Substitutions in a minibinder against a J domain-containing protein

The target was a J domain-containing protein from a Bacteroidota bacterium, and the sequence used may be just one domain of it.

Target sequence: MNYFELFELPLQFEVDAKKIRPKFLELSRRFHPDFHSQENEVNQQKVMEQSALINKGWQVFQEPLATLHYVLQLLGKIKEQENPVLSADFLMEMMELNERLTEGDQDQQLQLKEEINRYEKELYEGIKSILKNPPTVATDTDLEKIKEYYYQQKYLNRIQERIQLNLS

The site consisted of a methionine-rich helix, the loop leading into it, and a neighboring helix bearing a tyrosine and arginines. A minibinder of 74 residues faced it mainly with its first and third helices.

Starting design: QLSKREIFRIAREVIFMLARDDGDDDDDDDDDGSISSETIEGMIDFLRSLMDEVDDDFLADMLSLIINALKRRQ

A model of the two together, with the target as the first chain:
Amino acid sequence: MNYFELFELPLQFEVDAKKIRPKFLELSRRFHPDFHSQENEVNQQKVMEQSALINKGWQVFQEPLATLHYVLQLLGKIKEQENPVLSADFLMEMMELNERLTEGDQDQQLQLKEEINRYEKELYEGIKSILKNPPTVATDTDLEKIKEYYYQQKYLNRIQERIQLNLS
Amino acid sequence: QLSKREIFRIAREVIFMLARDDGDDDDDDDDDGSISSETIEGMIDFLRSLMDEVDDDFLADMLSLIINALKRRQ
Repeated sequence: MNYFELFELPLQFEVDAKKIRPKFLELSRRFHPDFHSQENEVNQQKVMEQSALINKGWQVFQEPLATLHYVLQLLGKIKEQENPVLSADFLMEMMELNERLTEGDQDQQLQLKEEINRYEKELYEGIKSILKNPPTVATDTDLEKIKEYYYQQKYLNRIQERIQLNLS
Repeated sequence: QLSKREIFRIAREVIFMLARDDGDDDDDDDDDGSISSETIEGMIDFLRSLMDEVDDDFLADMLSLIINALKRRQ
């Protein structure tokens, strides 16, 4: 049983965590160990396993990239230990950001943050229409574009985390 | 032992070579106009050795991505 089935959601690239939060709370109450303590050991173990799956699914659905990765895994399009291949143009852009990140003062860190925010919006606008379609109708070409977007955004998230540390 | 600045310079040169080789398709109708597999393999081995020395996670990730792009050329 995958997380979409568990939460009674259609398979989709993007999940609005705020809209599914009531379902998470309903499932959490249904499989809360405190309400099953009078059951036999087999049933208590099943409840604990379901509770763990609910929490793991909720963690995934709160993070857009984790959700995207999970859908790509369900479709057999991404491996956990895969070596991503990204374009030379993207690598050149990231190289320039890395140099500025390493040598920039606080004002440069703030400028980088805004520049990366704009770049992330542009990347998303380029993939947005494909992400709105059901994954079941996505072509192999669409899935390769989504996979490239996943790795691009994952790298940018790490840069954003470093900027936040530098600013703190 | 190479400094971070020297590693950035090397990485930029390799990325620049990759960008030119991807987009330059002028009158090349043979396989001899491309960078040799031995040269690519040498670049990969060298970048791997740099990854072992660098303690900056972002630089290490960048070197890994460049290696992946080089492997596609083999």

All structures and outcomes here were computed, and none was measured. Each trial changed the reference, meaning the leading design at that point, and was judged against it. Residues mentioned with numbers up to 74 belong to the binder, and those from 83 onward to the target.

The first trial put lysine in place of Phe58, a third-helix residue lying against the target's Leu101, Arg158, Ile159 and Arg162. The calculation disfavored it. No reliable binding arrangement emerged, so new contacts could not be read, but a positive charge beside those arginines was probably repelled.

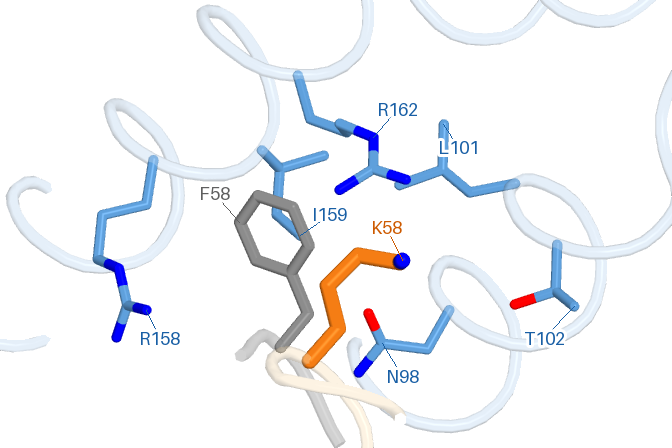
Lysine in place of Phe58 near target Leu101, Arg158, Ile159 and Arg162, with the old side chain gray, the new one orange and target residues blue. Only one of the repeated predictions is pictured each time, with dashes for its possible hydrogen bonds; the description keeps to bonds found in a majority of the models.

Next came glycine in place of Leu18, which sat in the first helix and only grazed the target's Ala88. This was strongly disfavored, and the binder could not be placed with confidence. So faint a contact hardly explains the result; glycine may have weakened the helix or the binder's own core.

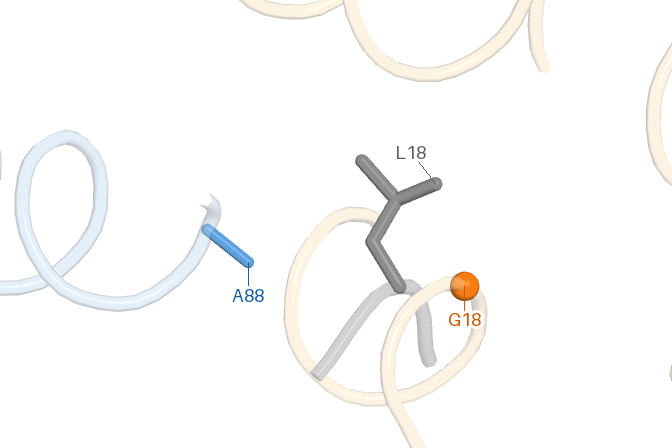
Glycine in place of Leu18, with target Ala88.

The third trial set tyrosine in place of Ile15, which nestled among the target's Ala88, Leu91, Met92 and Met95 from the first helix. The calculation weighed heavily against it. The complex was again too uncertain to interpret, though a large ring with a polar tip plausibly did not fit this nonpolar patch.

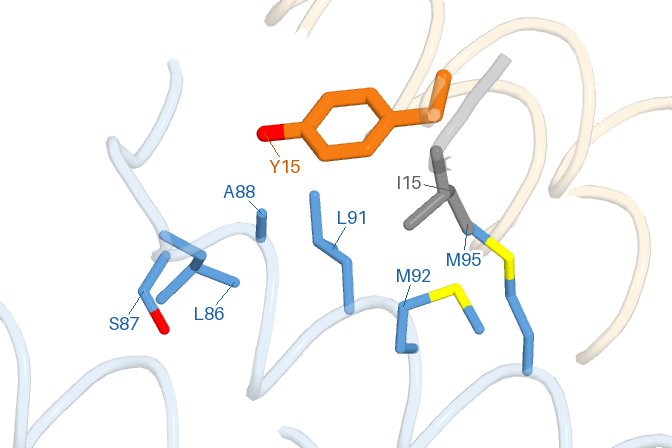
Tyrosine in place of Ile15, with target Ala88, Leu91, Met92 and Met95.

One helical turn earlier, Ala11 touched the target's Met95. Valine in place of Ala11 was disfavored. It kept that contact, but Arg12 lost Met92 and Ile15 lost Ala88, suggesting that the extra bulk nudged the helix away from the target.

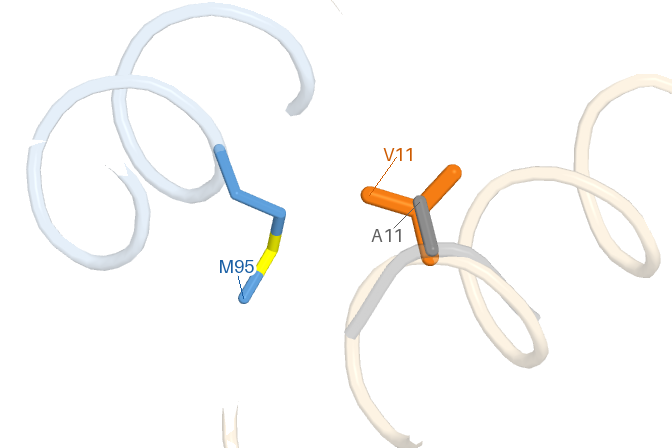
Valine in place of Ala11, with target Met95.

The fifth trial tested leucine in place of Met62, a third-helix residue resting against the target's Met94, Met95 and Tyr155. The calculation favored it, and it became the reference. Leucine initially showed contact only with Met95, which Arg12 also reached while Ala11 let go. These contacts did not explain the gain, although a less flexible nonpolar side chain may cost less to hold in position.

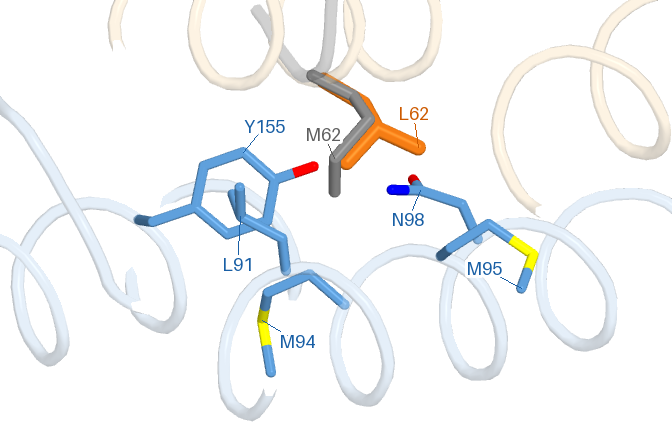
Leucine in place of Met62, with target Met94, Met95 and Tyr155.

With Leu62 retained, the sixth trial put arginine in place of Phe8, whose ring met the target's Met95, Asn98 and Glu99 from the first helix. This was favored and joined Leu62 in the reference. Arginine still lay along Met95 and Glu99, and it made hydrogen bonds to Asn98 and Thr102 and a salt bridge to Glu103. Ala11 and Leu59 also met Met95, and Leu62 reached Met94. A long stem with a charged tip apparently suited a surface that passed from nonpolar to acidic.

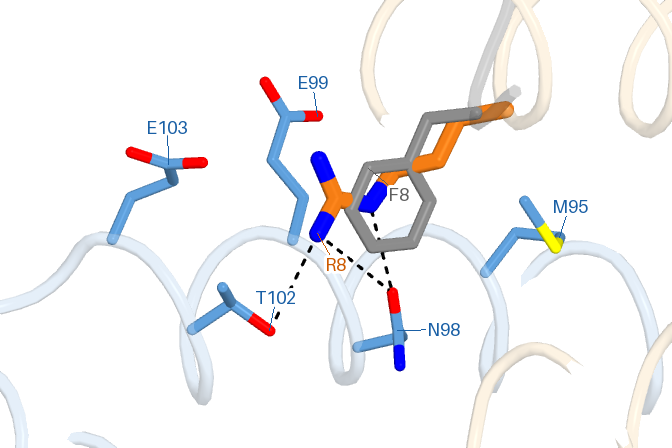
Arginine in place of Phe8, with target Met95, Asn98, Glu99, Thr102 and Glu103.

The seventh trial put leucine in place of Arg8, the residue that now stretched from Met95 to Glu103. It was strongly disfavored. Leucine kept only Met95, while Ala11, Arg12 and Leu59 lost contacts with the target's methionines. It probably lacked both the reach and the polar groups that this position rewarded.

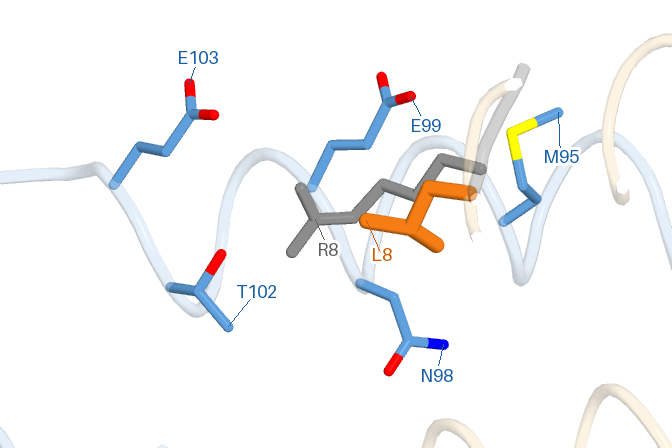
Leucine in place of Arg8, with target Met95, Asn98, Glu99, Thr102 and Glu103.

Isoleucine in place of Ala19 altered a first-helix residue that just brushed the target's Ala88. The calculation was indifferent, so the reference stood. Isoleucine made fuller contact with Ala88, but added surface at this apparent margin of the interface seemed to count for little.

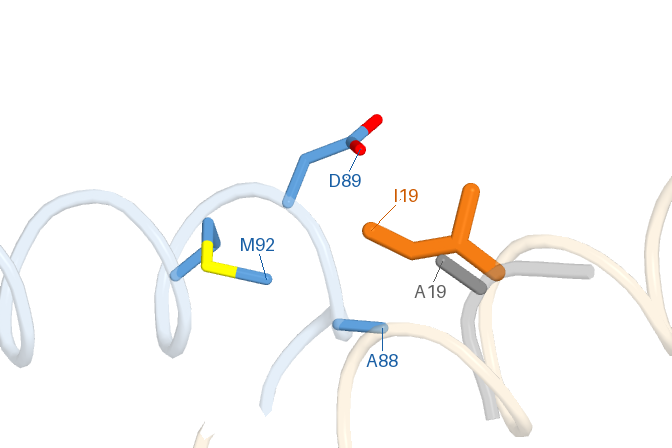
Isoleucine in place of Ala19, with target Ala88, Asp89 and Met92.

The ninth trial used alanine in place of Phe58, whose ring touched Leu101, Arg158, Ile159 and Arg162 and whose backbone hydrogen-bonded to Tyr155. It was neither favored nor disfavored, and was not kept. The ring's contacts vanished but the backbone bond survived, while Asp61 met Tyr155 and Leu59 traded Met95 for Asn98. The ring thus seemed dispensable, which pointed to charge as the earlier trouble with lysine.

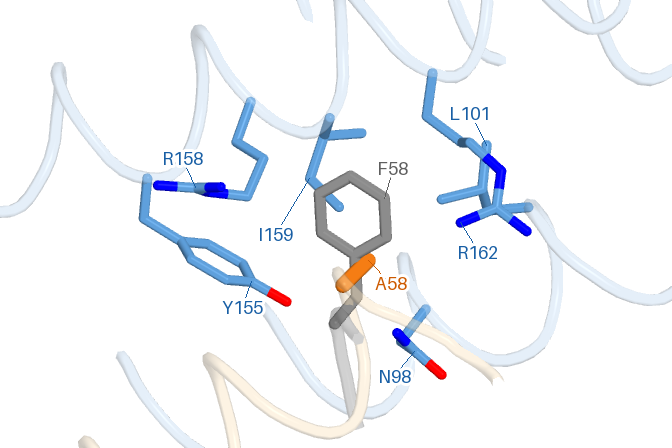
Alanine in place of Phe58, with target Leu101, Tyr155, Arg158, Ile159 and Arg162.

In the loop before the third helix, Asp56 hydrogen-bonded to the target's Asn98 and Thr102. Valine in place of Asp56 was heavily disfavored by the calculation. It found no lasting partner on the target, and Arg12, Phe58 and Leu59 each lost contact somewhere. Valine's side chain cannot form hydrogen bonds, so the loop probably lost an anchor.

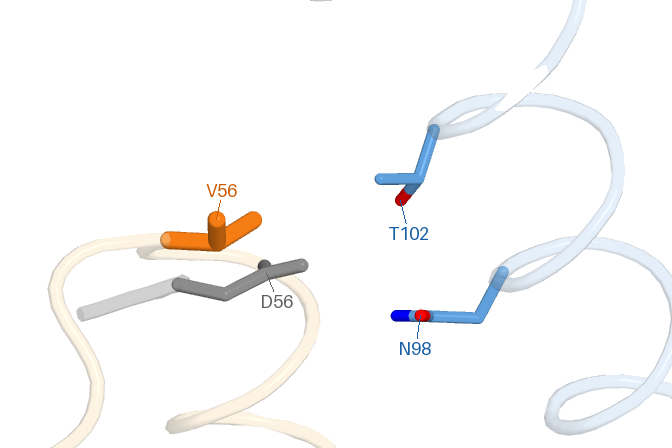
Valine in place of Asp56, with target Asn98 and Thr102.

The eleventh trial put isoleucine in place of Leu59, which leaned on the target's Met95 from the third helix. The calculation came down firmly against it. Isoleucine left Met95 and only skimmed Asn98. Although Asp56 gained a salt bridge to Arg162, Phe58 parted from Arg158 and Arg162 and lost its bond to Tyr155. Branching next to the backbone may have distorted the local fit.

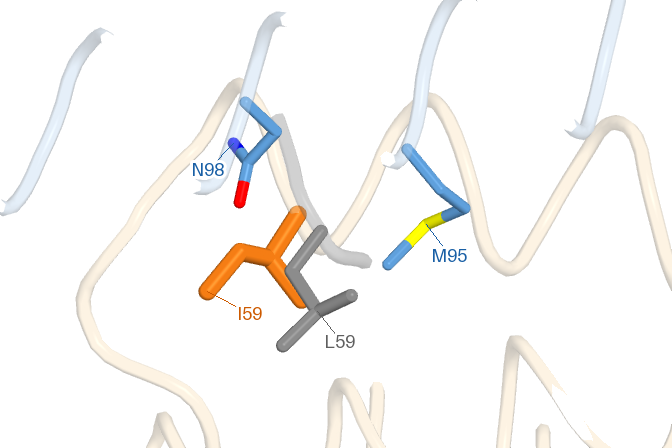
Isoleucine in place of Leu59, with target Met95 and Asn98.

Tyrosine in place of Leu59 probed the same contact with Met95. It was strongly disfavored as well. The ring did reach Met95, but Arg8 lost its hydrogen bond to Asn98, Leu62 also left Asn98, and Arg12 left Met92. Both replacements disturbed other residues, implying a space that suited leucine's particular shape.

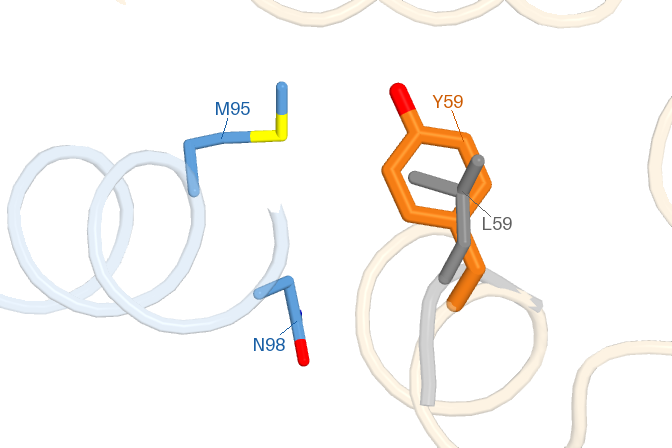
Tyrosine in place of Leu59, with target Met95 and Asn98.

The thirteenth trial set valine in place of Ile15, amid Ala88, Leu91, Met92 and Met95. The calculation disfavored it, though less severely than tyrosine. Valine held the rest of the patch but fell short of Met95, as did Arg12 and Leu59. Being one carbon smaller, it probably left the space underfilled.

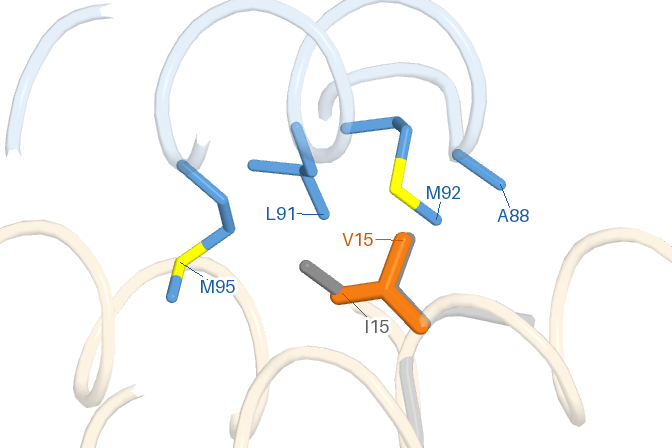
Valine in place of Ile15, with target Ala88, Leu91, Met92 and Met95.

Farther along the third helix, Leu65 contacted the target's Leu86, Leu91 and Tyr155. Tyrosine in place of Leu65 came out about level and was not adopted. It preserved those contacts and added Pro84, and Asn68 gained a hydrogen bond to the backbone of Asn83, while Leu62 lost Asn98. There was apparently room for a ring beside the target's loop, but no net benefit.

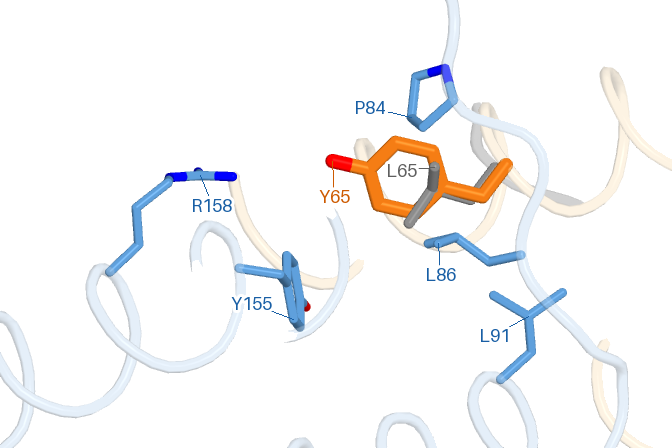
Tyrosine in place of Leu65, with target Pro84, Leu86, Leu91 and Tyr155.

The fifteenth trial put methionine in place of Arg8, which touched Met95 and Glu99 and bonded to Asn98, Thr102 and Glu103. This was disfavored, though by less than leucine had been. Methionine lay along Met95, Asn98 and Glu99, much as the original phenylalanine had, without hydrogen bonds or a salt bridge. Reach seemed to supply part of arginine's value, and the charged tip the rest.

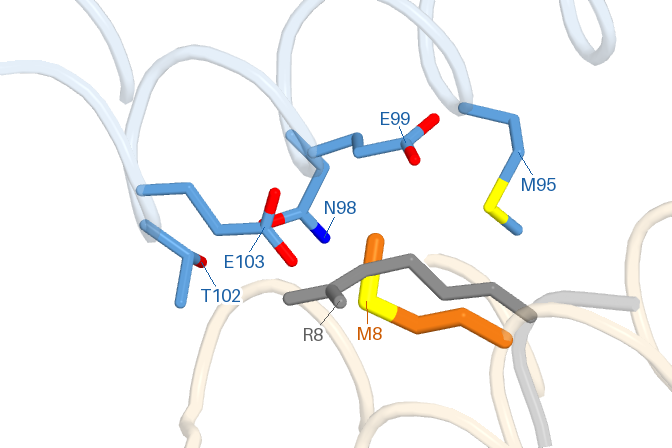
Methionine in place of Arg8, with target Met95, Asn98, Glu99, Thr102 and Glu103.

Phenylalanine in place of Leu62 changed a residue that by then touched the target's Met94, Met95, Asn98 and Tyr155. The calculation strongly disfavored it. The ring exchanged Asn98 for Leu91, while Arg8 lost Glu99 and its bond to Asn98, and Ala11 lost Met95. Bulk here probably displaced the first helix from its best seating.

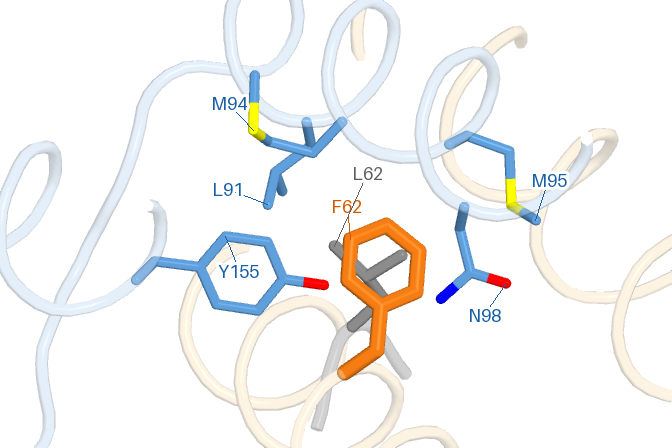
Phenylalanine in place of Leu62, with target Leu91, Met94, Met95, Asn98 and Tyr155.

The seventeenth trial put aspartate in place of Ile15, the residue enclosed by Ala88, Leu91, Met92 and Met95. It was disfavored by a wide margin. The binder shifted, aspartate ended up near the target's likewise negative Asp89, and Arg8 lost its hold on Met95, Asn98 and Glu99. Charge repulsion and lost nonpolar contact probably both contributed.

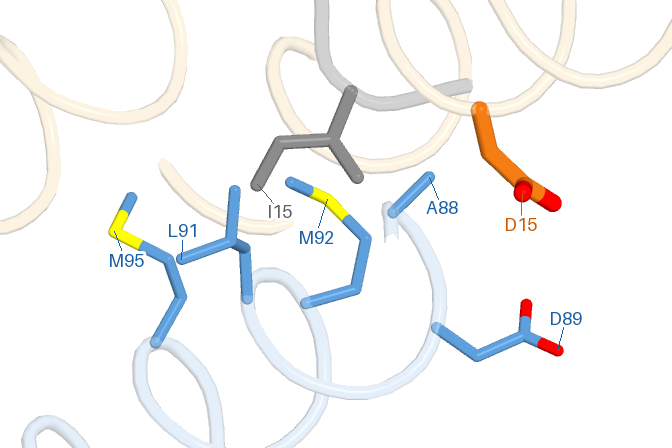
Aspartate in place of Ile15, with target Ala88, Asp89, Leu91, Met92 and Met95.

The best design overall carried leucine in place of Met62 and arginine in place of Phe8. The calculation favored it greatly over the starting design and modelled its interface with confidence.

Final design: QLSKREIRRIAREVIFMLARDDGDDDDDDDDDGSISSETIEGMIDFLRSLMDEVDDDFLADLLSLIINALKRRQ

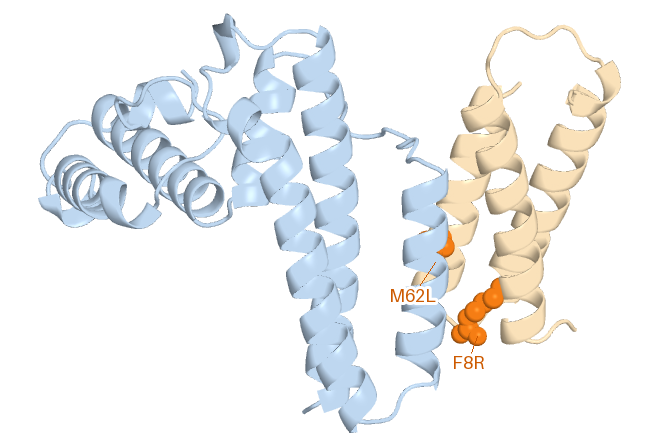
The final complex, with the target pale blue, the binder pale orange and the side chains that differ from the start as orange spheres.

For this target, the predictions favored closely fitted aliphatic side chains around its Met95: alanine at binder position 11, isoleucine at 15, and leucine at 59 and 62. Beside that center they favored polar partners, with arginine at 8 reaching the target's Asn98, Thr102 and Glu103, and aspartate at 56 bonding to Asn98 and Thr102. The modelled interface also included salt bridges from Arg12 to Glu99 and Asp61 to Arg158, and contacts from Asn68 and Arg72 to the target's loop, although these binder residues were never varied.

Positions 19, 58 and 65 tolerated some change of size without predicted gain. The predictions argued against added bulk or altered shape around Met95, a smaller or acidic residue at 15, nonpolar side chains at 8 or 56, a positive charge at 58 beside the target's arginines, and glycine at 18.